# Replacements in a nanobody against a nuclear transport factor 2 family protein

A helical tryptophan marked the binding site on the target, a nuclear transport factor 2 family protein from Actinomycetota. Every structure and effect reported here was computed, not measured.

Target sequence: MTTHTAFDLARFTRATEERDARALLEAYAEDAEVRIVDRNNPPRTPQVLKGREAIRPWLEDTYSRDMTHHVVDPVVGGDRVALTTLCRYPDGTNVHCACTAELSDGLITRQTVVQVWDE

Starting nanobody (VHH) sequence: QVQLQESGGGLVQAGGSLRLSCATSTHLLSYYDMAWFRQAPGKEREFVAVLFGSNGKTDYANSVKNRFTISRDNAKNTVYLQMNSLKPEDTAVYYCAAAFGLSPRAKASEVSNWGQGTQVTVSS

This is the structural model for those sequences.
Amino acid sequence: MTTHTAFDLARFTRATEERDARALLEAYAEDAEVRIVDRNNPPRTPQVLKGREAIRPWLEDTYSRDMTHHVVDPVVGGDRVALTTLCRYPDGTNVHCACTAELSDGLITRQTVVQVWDE
Amino acid sequence: QVQLQESGGGLVQAGGSLRLSCATSTHLLSYYDMAWFRQAPGKEREFVAVLFGSNGKTDYANSVKNRFTISRDNAKNTVYLQMNSLKPEDTAVYYCAAAFGLSPRAKASEVSNWGQGTQVTVSS
């Protein structure tokens, strides 16, 4: 076994597409931070979720919705990952989520999400 | 999952006022976008009002604009809907909703976390 745990992209992708919030939370370090930039959270005042205690309800809410998720264009390199999640509600509304994250010991320590919706 | 409990519904004459409350189980209320929806018999849940957590902005359905006000008290973990100048067409079950990333005219499909609802009946 190596001295480092690599980020498990396949597991992260499966958890995303299966809407498994518990498995997704396991990808985050205990003190991880998620920064969200979107129509309600412009770059000057992003929403910042600090630690698993704030990240958990965000994941639970997002992935309990009747919305599909499809991970595309993943790049994993060194201590970083980038990917896009294409999301769709049953009424045809699309959400486009671009994600970049910093990694340590295979876990997300800092993530930025930029997302847009059909209006 | 955040627990949501609505209260303050009841029977009121047209032109009257009510204030609905939504008690939440979270000390992290400011992270959430909070919304009120309503459902009249035989109809789909429809958007009433939203308060965005991160910036405090509000938006309203056209049918309630200037009559209803959404607000929150983070110290009490509670969201309110002040309803003035009530009309018989406001009769419905009112639901509190909590979510991350609601659209400006929040859609019911964006919500997976609802309260149990409180009945508002406006008599003519």

Residues were numbered sequentially along each chain, without an antibody scheme. In the starting model, binder Phe100 in CDR3 lay against that tryptophan, target Trp58, and the nearby Leu49, Pro57 and Asp61. CDR1 reached target Gln47, Leu49 and Ala54, while CDR2 met the target loop carrying Asn40 and Asn41. The later part of CDR3 faced target Ser64, Arg65, Tyr89 and Thr93.

Each variant was built on and compared with the reference, the best design up to that point. The starting nanobody was the first reference.

## 1. Ser109→His

Ser109→His in CDR3 gave essentially no predicted change in binding. The serine had only grazed target Tyr89 and Asp91, whereas histidine rested against Tyr89 and hydrogen-bonded to Asp91. These added contacts brought no evident advantage, and the replacement was not kept.

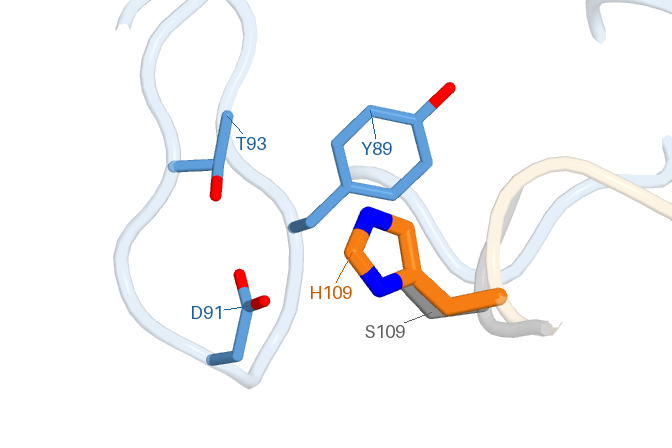
Ser109→His, with the old side chain in gray, the new one in orange, and target Tyr89, Asp91 and Thr93 in blue. Throughout, dashed lines are the polar contacts of just the one model drawn; the description keeps to bonds found in a majority of the models.

## 2. Ser30→Asp and Ser109→Lys

One would expect the variant with Ser30→Asp and Ser109→Lys to bind about as tightly as the reference. Position 30 in CDR1 made no lasting target contact in either form. Lys109 lay along target Tyr89, Asp91 and Thr93, forming a salt bridge with Asp91 and a hydrogen bond to Thr93. Binder Ser112 switched its hydrogen bond from target Ser64 to Asp61. Despite the complementary charges, the reference stood.

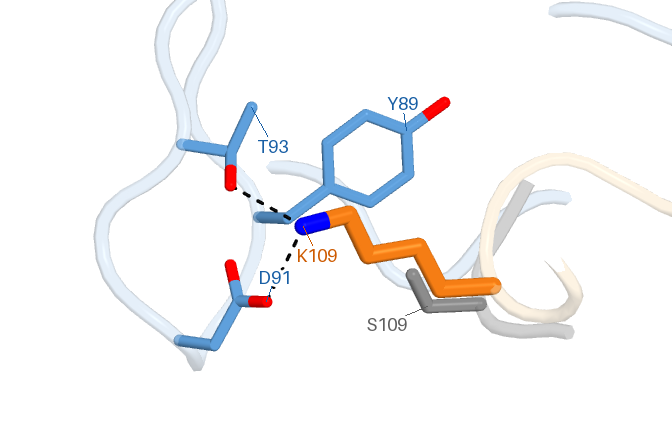
Ser109→Lys beside target Tyr89, Asp91 and Thr93.

## 3. Phe100→Ile and Glu110→Pro

With Phe100→Ile and Glu110→Pro, predicted binding was about unchanged relative to the reference. Isoleucine retained the packing against target Pro57 and Trp58 and the backbone hydrogen bonds to Asp61 and Arg65, but no longer packed against Leu49 or Asp61. Proline stayed against target Tyr89 and lost the glutamate's backbone bond to Arg65. Both CDR3 positions appeared to tolerate these nonpolar residues, at least together. Neither was kept.

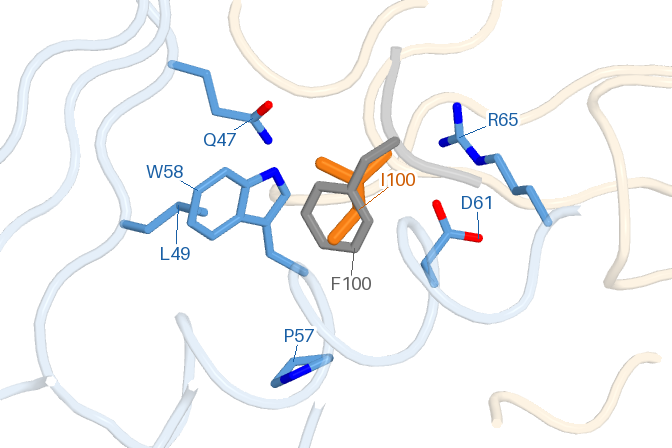
Phe100→Ile among target Leu49, Pro57, Trp58, Asp61 and Arg65.

## 4. Ser103→Gly and Glu110→Asp

The predicted effect of Ser103→Gly with Glu110→Asp was a decrease in binding. Position 103 traded a faint contact with target Arg39 for equally faint ones with Asn40 and Trp117. Asp110 formed a salt bridge with target Arg65 and a hydrogen bond to Tyr89, replacing the glutamate's backbone bond and packing. Binder Ser112 again moved from target Ser64 to Asp61. Lost packing or a more flexible CDR3 may have outweighed the new polar contacts, and the pair was dropped.

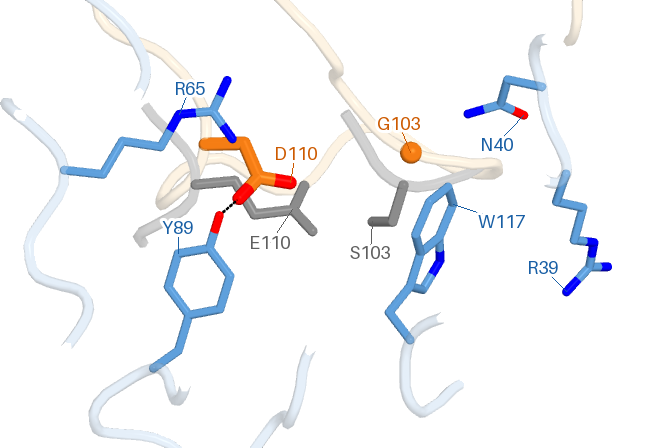
Glu110→Asp and Ser103→Gly with target Arg39, Asn40, Arg65, Tyr89 and Trp117.

## 5. Tyr31→Val

The Tyr31→Val variant would be expected to bind more weakly than the reference. This CDR1 position kept its backbone hydrogen bond to target Gln47 but lost its packing against Leu49 and Ala54. Valine was probably too short to reach that nonpolar patch, so tyrosine was retained.

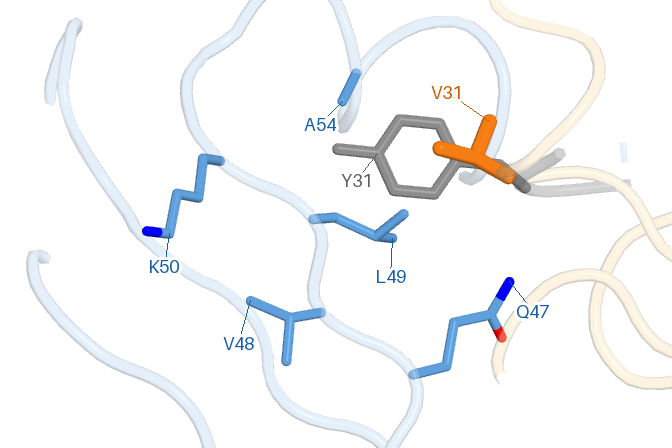
Tyr31→Val near target Gln47, Leu49 and Ala54.

## 6. Tyr31→Phe and Tyr32→Asp

With Tyr31→Phe and Tyr32→Asp, predicted binding was greatly weakened relative to the reference. Tyr31 had covered target Leu49 and Ala54, and Tyr32 had only brushed target Pro57. The variant could not be placed reliably on the target, so its contacts offered no explanation. Exchanging an aromatic ring for a charge was the more drastic change, but neither replacement was isolated. Both were discarded.

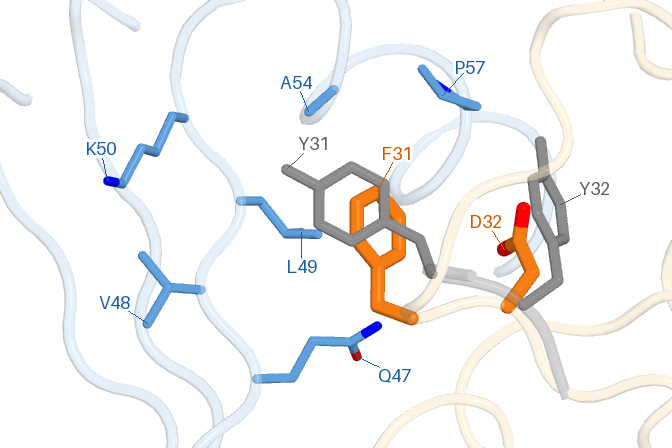
Tyr31→Phe and Tyr32→Asp laid onto the reference pose, near target Gln47, Leu49, Ala54 and Pro57.

## 7. Ser112→Asp

Ser112→Asp produced a large decrease in predicted binding. The CDR3 serine had rested against target Ser64 and hydrogen-bonded to it, whereas the variant had no dependable bound arrangement. A carboxylate here may have been repelled by the nearby target Asp61, or been too bulky beside the helix. Serine stayed.

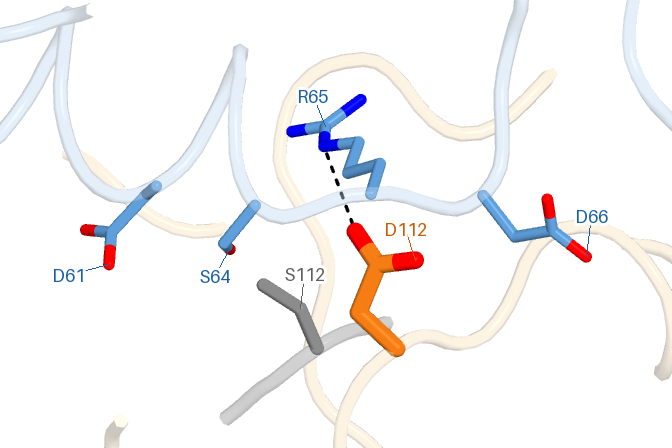
Ser112→Asp with target Asp61, Ser64, Arg65 and Asp66.

## 8. Lys107→Ile

One would expect the Lys107→Ile variant to hold the target about as tightly as the reference. The lysine's hydrogen bond to target Thr93 disappeared, and isoleucine scarcely reached Asp91. Binder Arg105 took up a bond to Thr93 and leaned against target Glu119, while binder Gln1 bonded to target Ser64. These adjustments may have offset the loss. The replacement was not adopted.

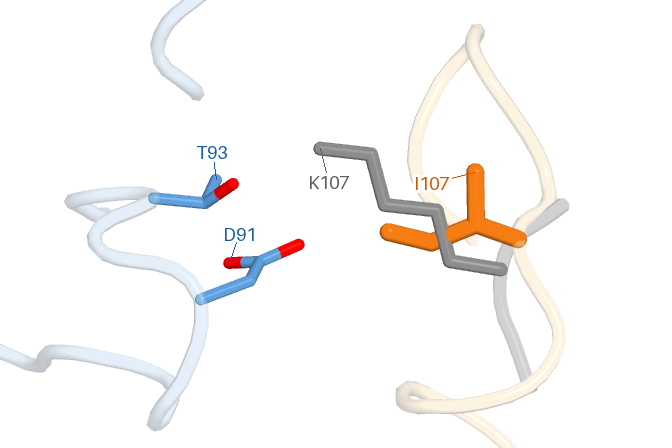
Lys107→Ile beside target Asp91 and Thr93.

## 9. Leu28→Ile and Leu102→Lys

For Leu28→Ile with Leu102→Lys, binding was predicted to be far weaker than that of the reference. Leu28 in CDR1 had lightly touched target Glu53 and Ala54, and Leu102 in CDR3 had bonded through its backbone to target Asn40. No trustworthy model of the new complex emerged. A charge at position 102 may have been hard to accommodate, but the cause remained unresolved, and both leucines stayed.

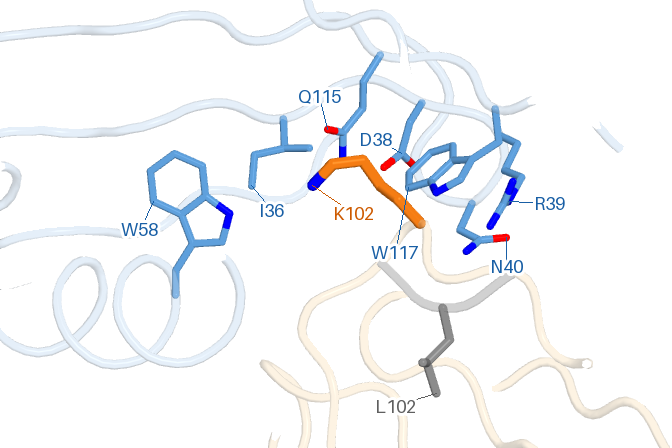
Leu102→Lys laid onto the reference pose, among target Ile36, Asp38, Arg39, Asn40 and Trp117.

## 10. Ala99→Thr, Phe100→Leu, Ser103→Ile and Glu110→Gly

The computed change for Ala99→Thr, Phe100→Leu, Ser103→Ile and Glu110→Gly together was a decrease in binding. Thr99 hydrogen-bonded to target Asp61 and Arg65, which alanine had hardly reached. Leu100 kept the phenylalanine's contacts except that with target Leu49, and position 103 remained marginal. Gly110 gave up the packing against target Tyr89 and the backbone bond to Arg65.

Elsewhere, binder Asn55 met target Thr45, and binder Ser112 shifted its hydrogen bond from target Ser64 to Asp61. Losing the side chain at 110 was a plausible cause, though not an isolated one. The set was rejected.

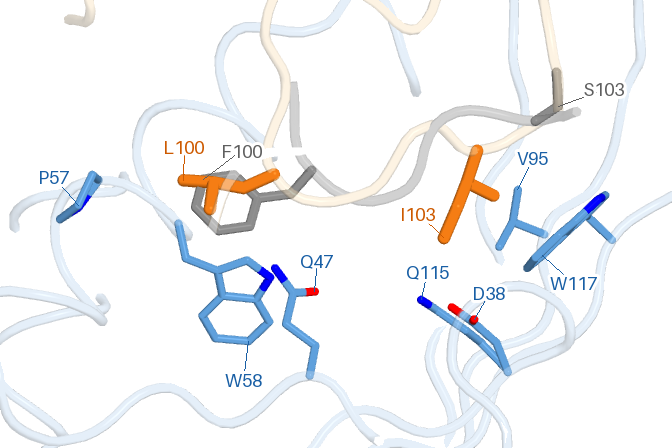
Phe100→Leu and Ser103→Ile with target residues including Pro57, Trp58 and Trp117.

## 11. Phe52→Leu and Glu110→Met

The variant with Phe52→Leu and Glu110→Met would be expected to bind more tightly than the reference. Leu52 in CDR2 sat against target Asn40, as phenylalanine had. Met110 lost the backbone bond to target Arg65 but packed against Thr93 as well as Tyr89. A long, uncharged side chain may have suited this partly aromatic surface better than glutamate, although the gain could not be assigned to either replacement. The variant became the reference.

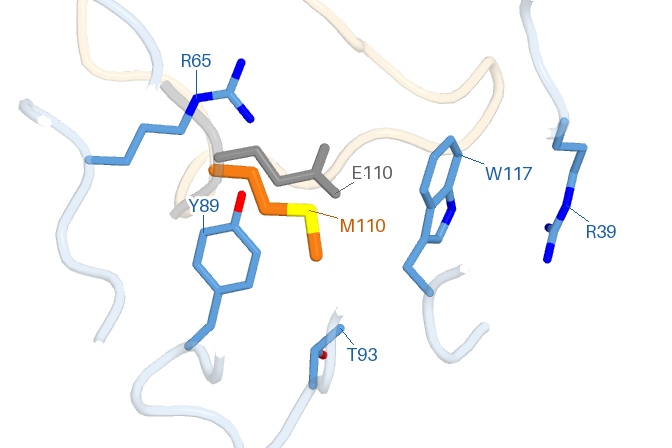
Glu110→Met among target Arg65, Tyr89, Thr93 and Trp117.

## 12. Gly101→Asp

With Gly101→Asp, predicted binding was weakened relative to the new reference. The CDR3 glycine had only skimmed target Asn40 and Arg65. Aspartate gained a hydrogen bond to target Gln115 but brought its negative charge close to target Asp38, and binder Met110 lost its packing against Thr93. Uncompensated repulsion probably cost more than the bond returned, and glycine was retained.

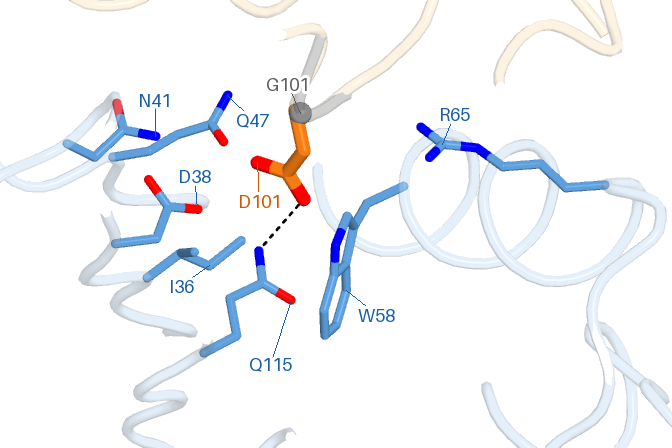
Gly101→Asp near target Asp38, Arg65 and Gln115.

## 13. Ser109→Lys

Ser109→Lys alone made no appreciable difference to predicted binding. Where serine had barely reached target Asp91, lysine formed a salt bridge with it, hydrogen-bonded to Thr93 and packed against both. However, binder Lys107 lost the salt bridge it made with Asp91 in the reference. Binder Met110 also exchanged its packing against target Tyr89 and Thr93 for a backbone bond to Arg65. Gains and losses seemingly cancelled, and the reference stood.

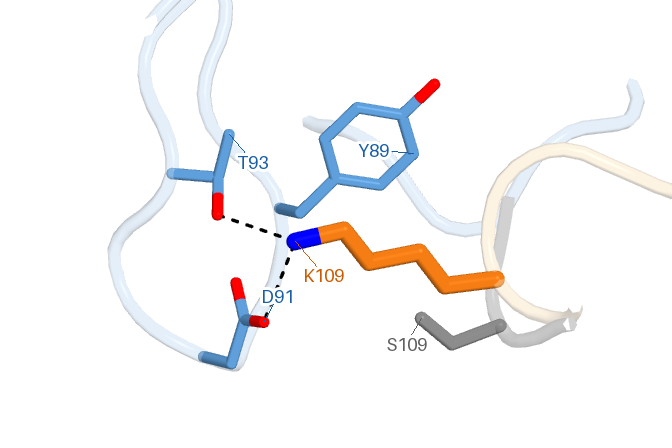
Ser109→Lys with target Tyr89, Asp91 and Thr93.

## 14. Ser54→Gln, Ala99→His, Phe100→Asn and Ser112→Arg

One would expect the combination of Ser54→Gln, Ala99→His, Phe100→Asn and Ser112→Arg to bind far more weakly than the reference. Ser54 had engaged target Asn41 and Gln47, Phe100 the patch around Trp58, and Ser112 target Ser64, while Ala99 had made little contact. The variant's position on the target was too uncertain to interpret. A polar residue at 100 or crowding at the three small residues could have been responsible. None was carried forward.

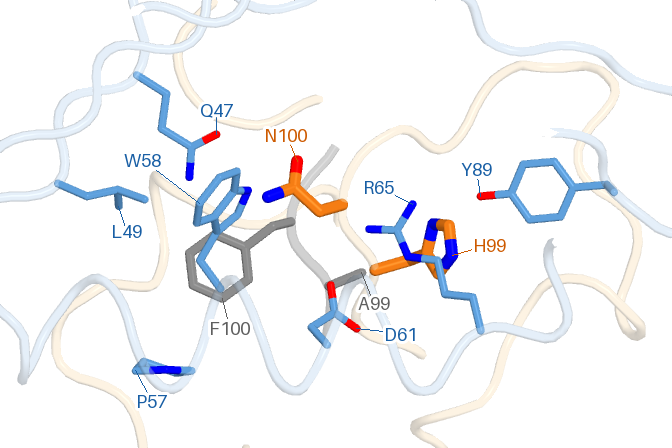
Phe100→Asn and Ala99→His near target Pro57, Trp58, Asp61 and Arg65.

## 15. Met110→Gly

For Met110→Gly, modelled binding was sharply weakened relative to the reference. Packing against target Tyr89 and Thr93 vanished, leaving a glancing contact with Arg65, and binder Ser112 moved its hydrogen bond from target Ser64 to Asp61. Because variant 13 had lost the same packing without a net penalty, glycine may also have left a gap or loosened CDR3. Methionine stayed.

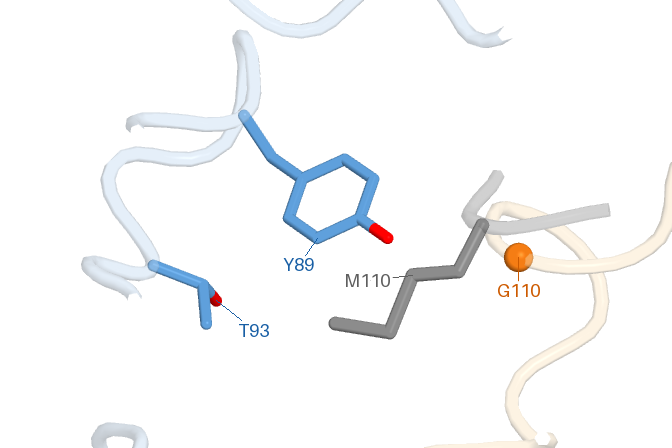
Met110→Gly beside target Tyr89 and Thr93.

## 16. Tyr31→Leu

The predicted effect of Tyr31→Leu was an increase in binding. Leucine preserved the backbone bond to target Gln47 and the packing against Leu49 and Ala54, while binder Phe100 ceased to pack against Leu49. These contacts alone did not explain the gain. Leucine, longer than valine and less bulky than tyrosine, may have fitted the nonpolar patch more closely. This variant became the reference.

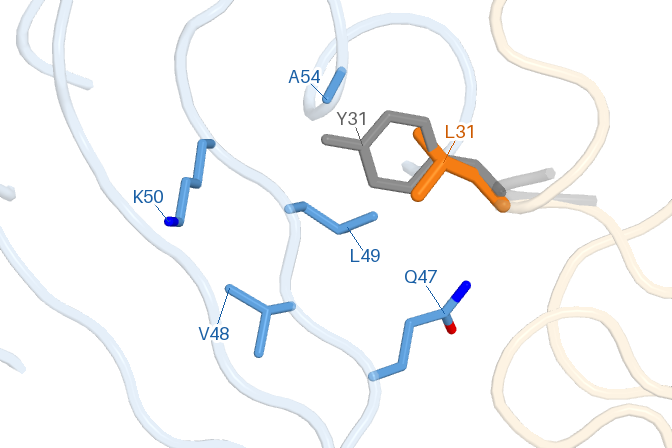
Tyr31→Leu near target Gln47, Leu49 and Ala54.

## 17. Gly101→Asp

On the Leu31 background, the Gly101→Asp variant would be expected to bind more weakly than the reference. Glycine's slight contacts with target Asn40 and Arg65 again gave way to a hydrogen bond to Gln115 and a close approach to Asp38. The repeat was consistent with charge repulsion, and the replacement was set aside.

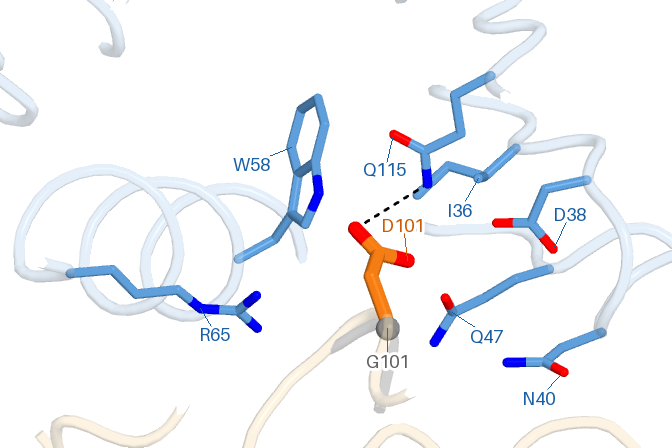
Gly101→Asp with target Asp38, Asn40, Arg65 and Gln115.

## 18. Asp33→Asn, Ala99→Gly, Gly101→Asp and Ser109→Lys

With Asp33→Asn, Ala99→Gly, Gly101→Asp and Ser109→Lys, predicted binding was improved relative to the reference. Positions 33 and 99 remained at the fringe, near target Asn40 and Asp61 respectively. Asp101 still approached target Asp38 and bonded to Gln115, but now also lay against Arg65 and formed a salt bridge with it. Lys109 replaced a serine that had no stable contact, packing along target Tyr89, pairing with Asp91 and hydrogen-bonding to Thr93.

Binder Met110 moved from target Tyr89 to Trp117, and binder Ser112 engaged target Asp61. Binder Phe100 lost its backbone bond to target Arg65, and binder Lys107 its salt bridge with Asp91.

Pairing with Arg65 may have offset the repulsion at Asp101, perhaps because Gly99 let the loop adjust or Asn33 removed a competing negative charge. No single replacement could be credited, and all four were kept.

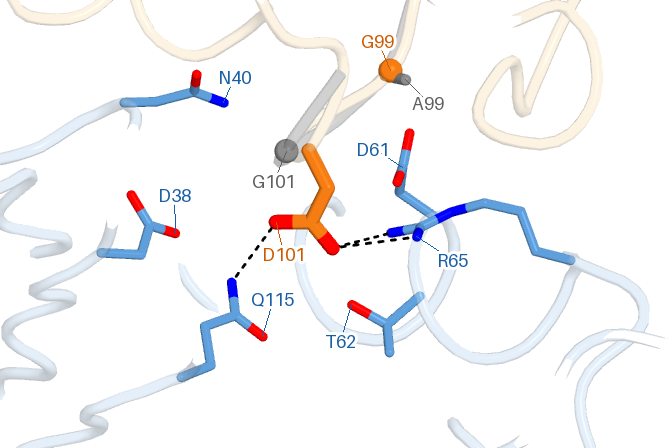
Gly101→Asp and Ala99→Gly among target Asp38, Asp61, Arg65 and Gln115.

## Final design and target preferences

Variant 18 was the best design overall and was predicted to bind far more tightly than the starting nanobody, with a confidently modelled interface. It carried Tyr31→Leu, Asp33→Asn, Phe52→Leu, Ala99→Gly, Gly101→Asp, Ser109→Lys and Glu110→Met.

Final sequence: QVQLQESGGGLVQAGGSLRLSCATSTHLLSLYNMAWFRQAPGKEREFVAVLLGSNGKTDYANSVKNRFTISRDNAKNTVYLQMNSLKPEDTAVYYCAAGFDLSPRAKAKMVSNWGQGTQVTVSS

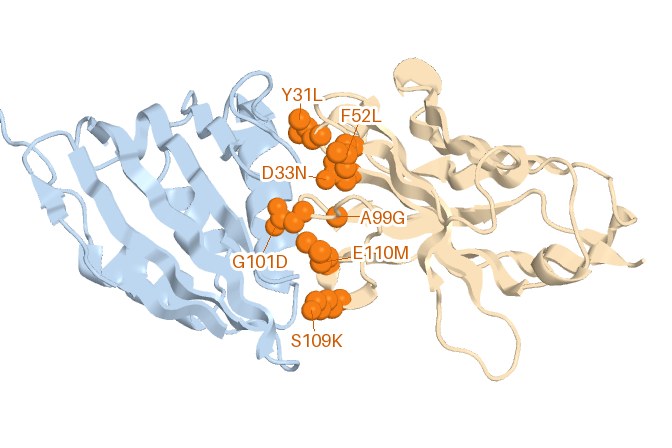
The whole final complex, with the target in pale blue, the binder in pale orange and side chains that differ from the start as orange spheres.

The predictions favored nonpolar side chains at three binder positions. Position 31 needed enough reach to cover target Leu49 and Ala54, and leucine did best. Position 100 suited a hydrophobic residue, such as phenylalanine, against target Pro57 and Trp58. Position 110 suited methionine near target Tyr89, Thr93 and Trp117.

Hydrogen bonds surrounded these anchors in the final model: binder His27 to target Glu53, binder Ser54 to Asn41, binder Asn55 and Leu102 to Asn40, and the small, neutral binder Ser112 to Asp61. The added charges, Asp101 facing target Arg65 and Lys109 facing target Asp91, were favored only in combination with each other and with Asn33 and Gly99.

The predictions argued against valine at 31, glycine at 110, aspartate at 112, and aspartate at 101 without a positive partner. Less certainly, since they came with other replacements, aspartate at 32, asparagine at 100, lysine at 102 and arginine at 112 were also best avoided.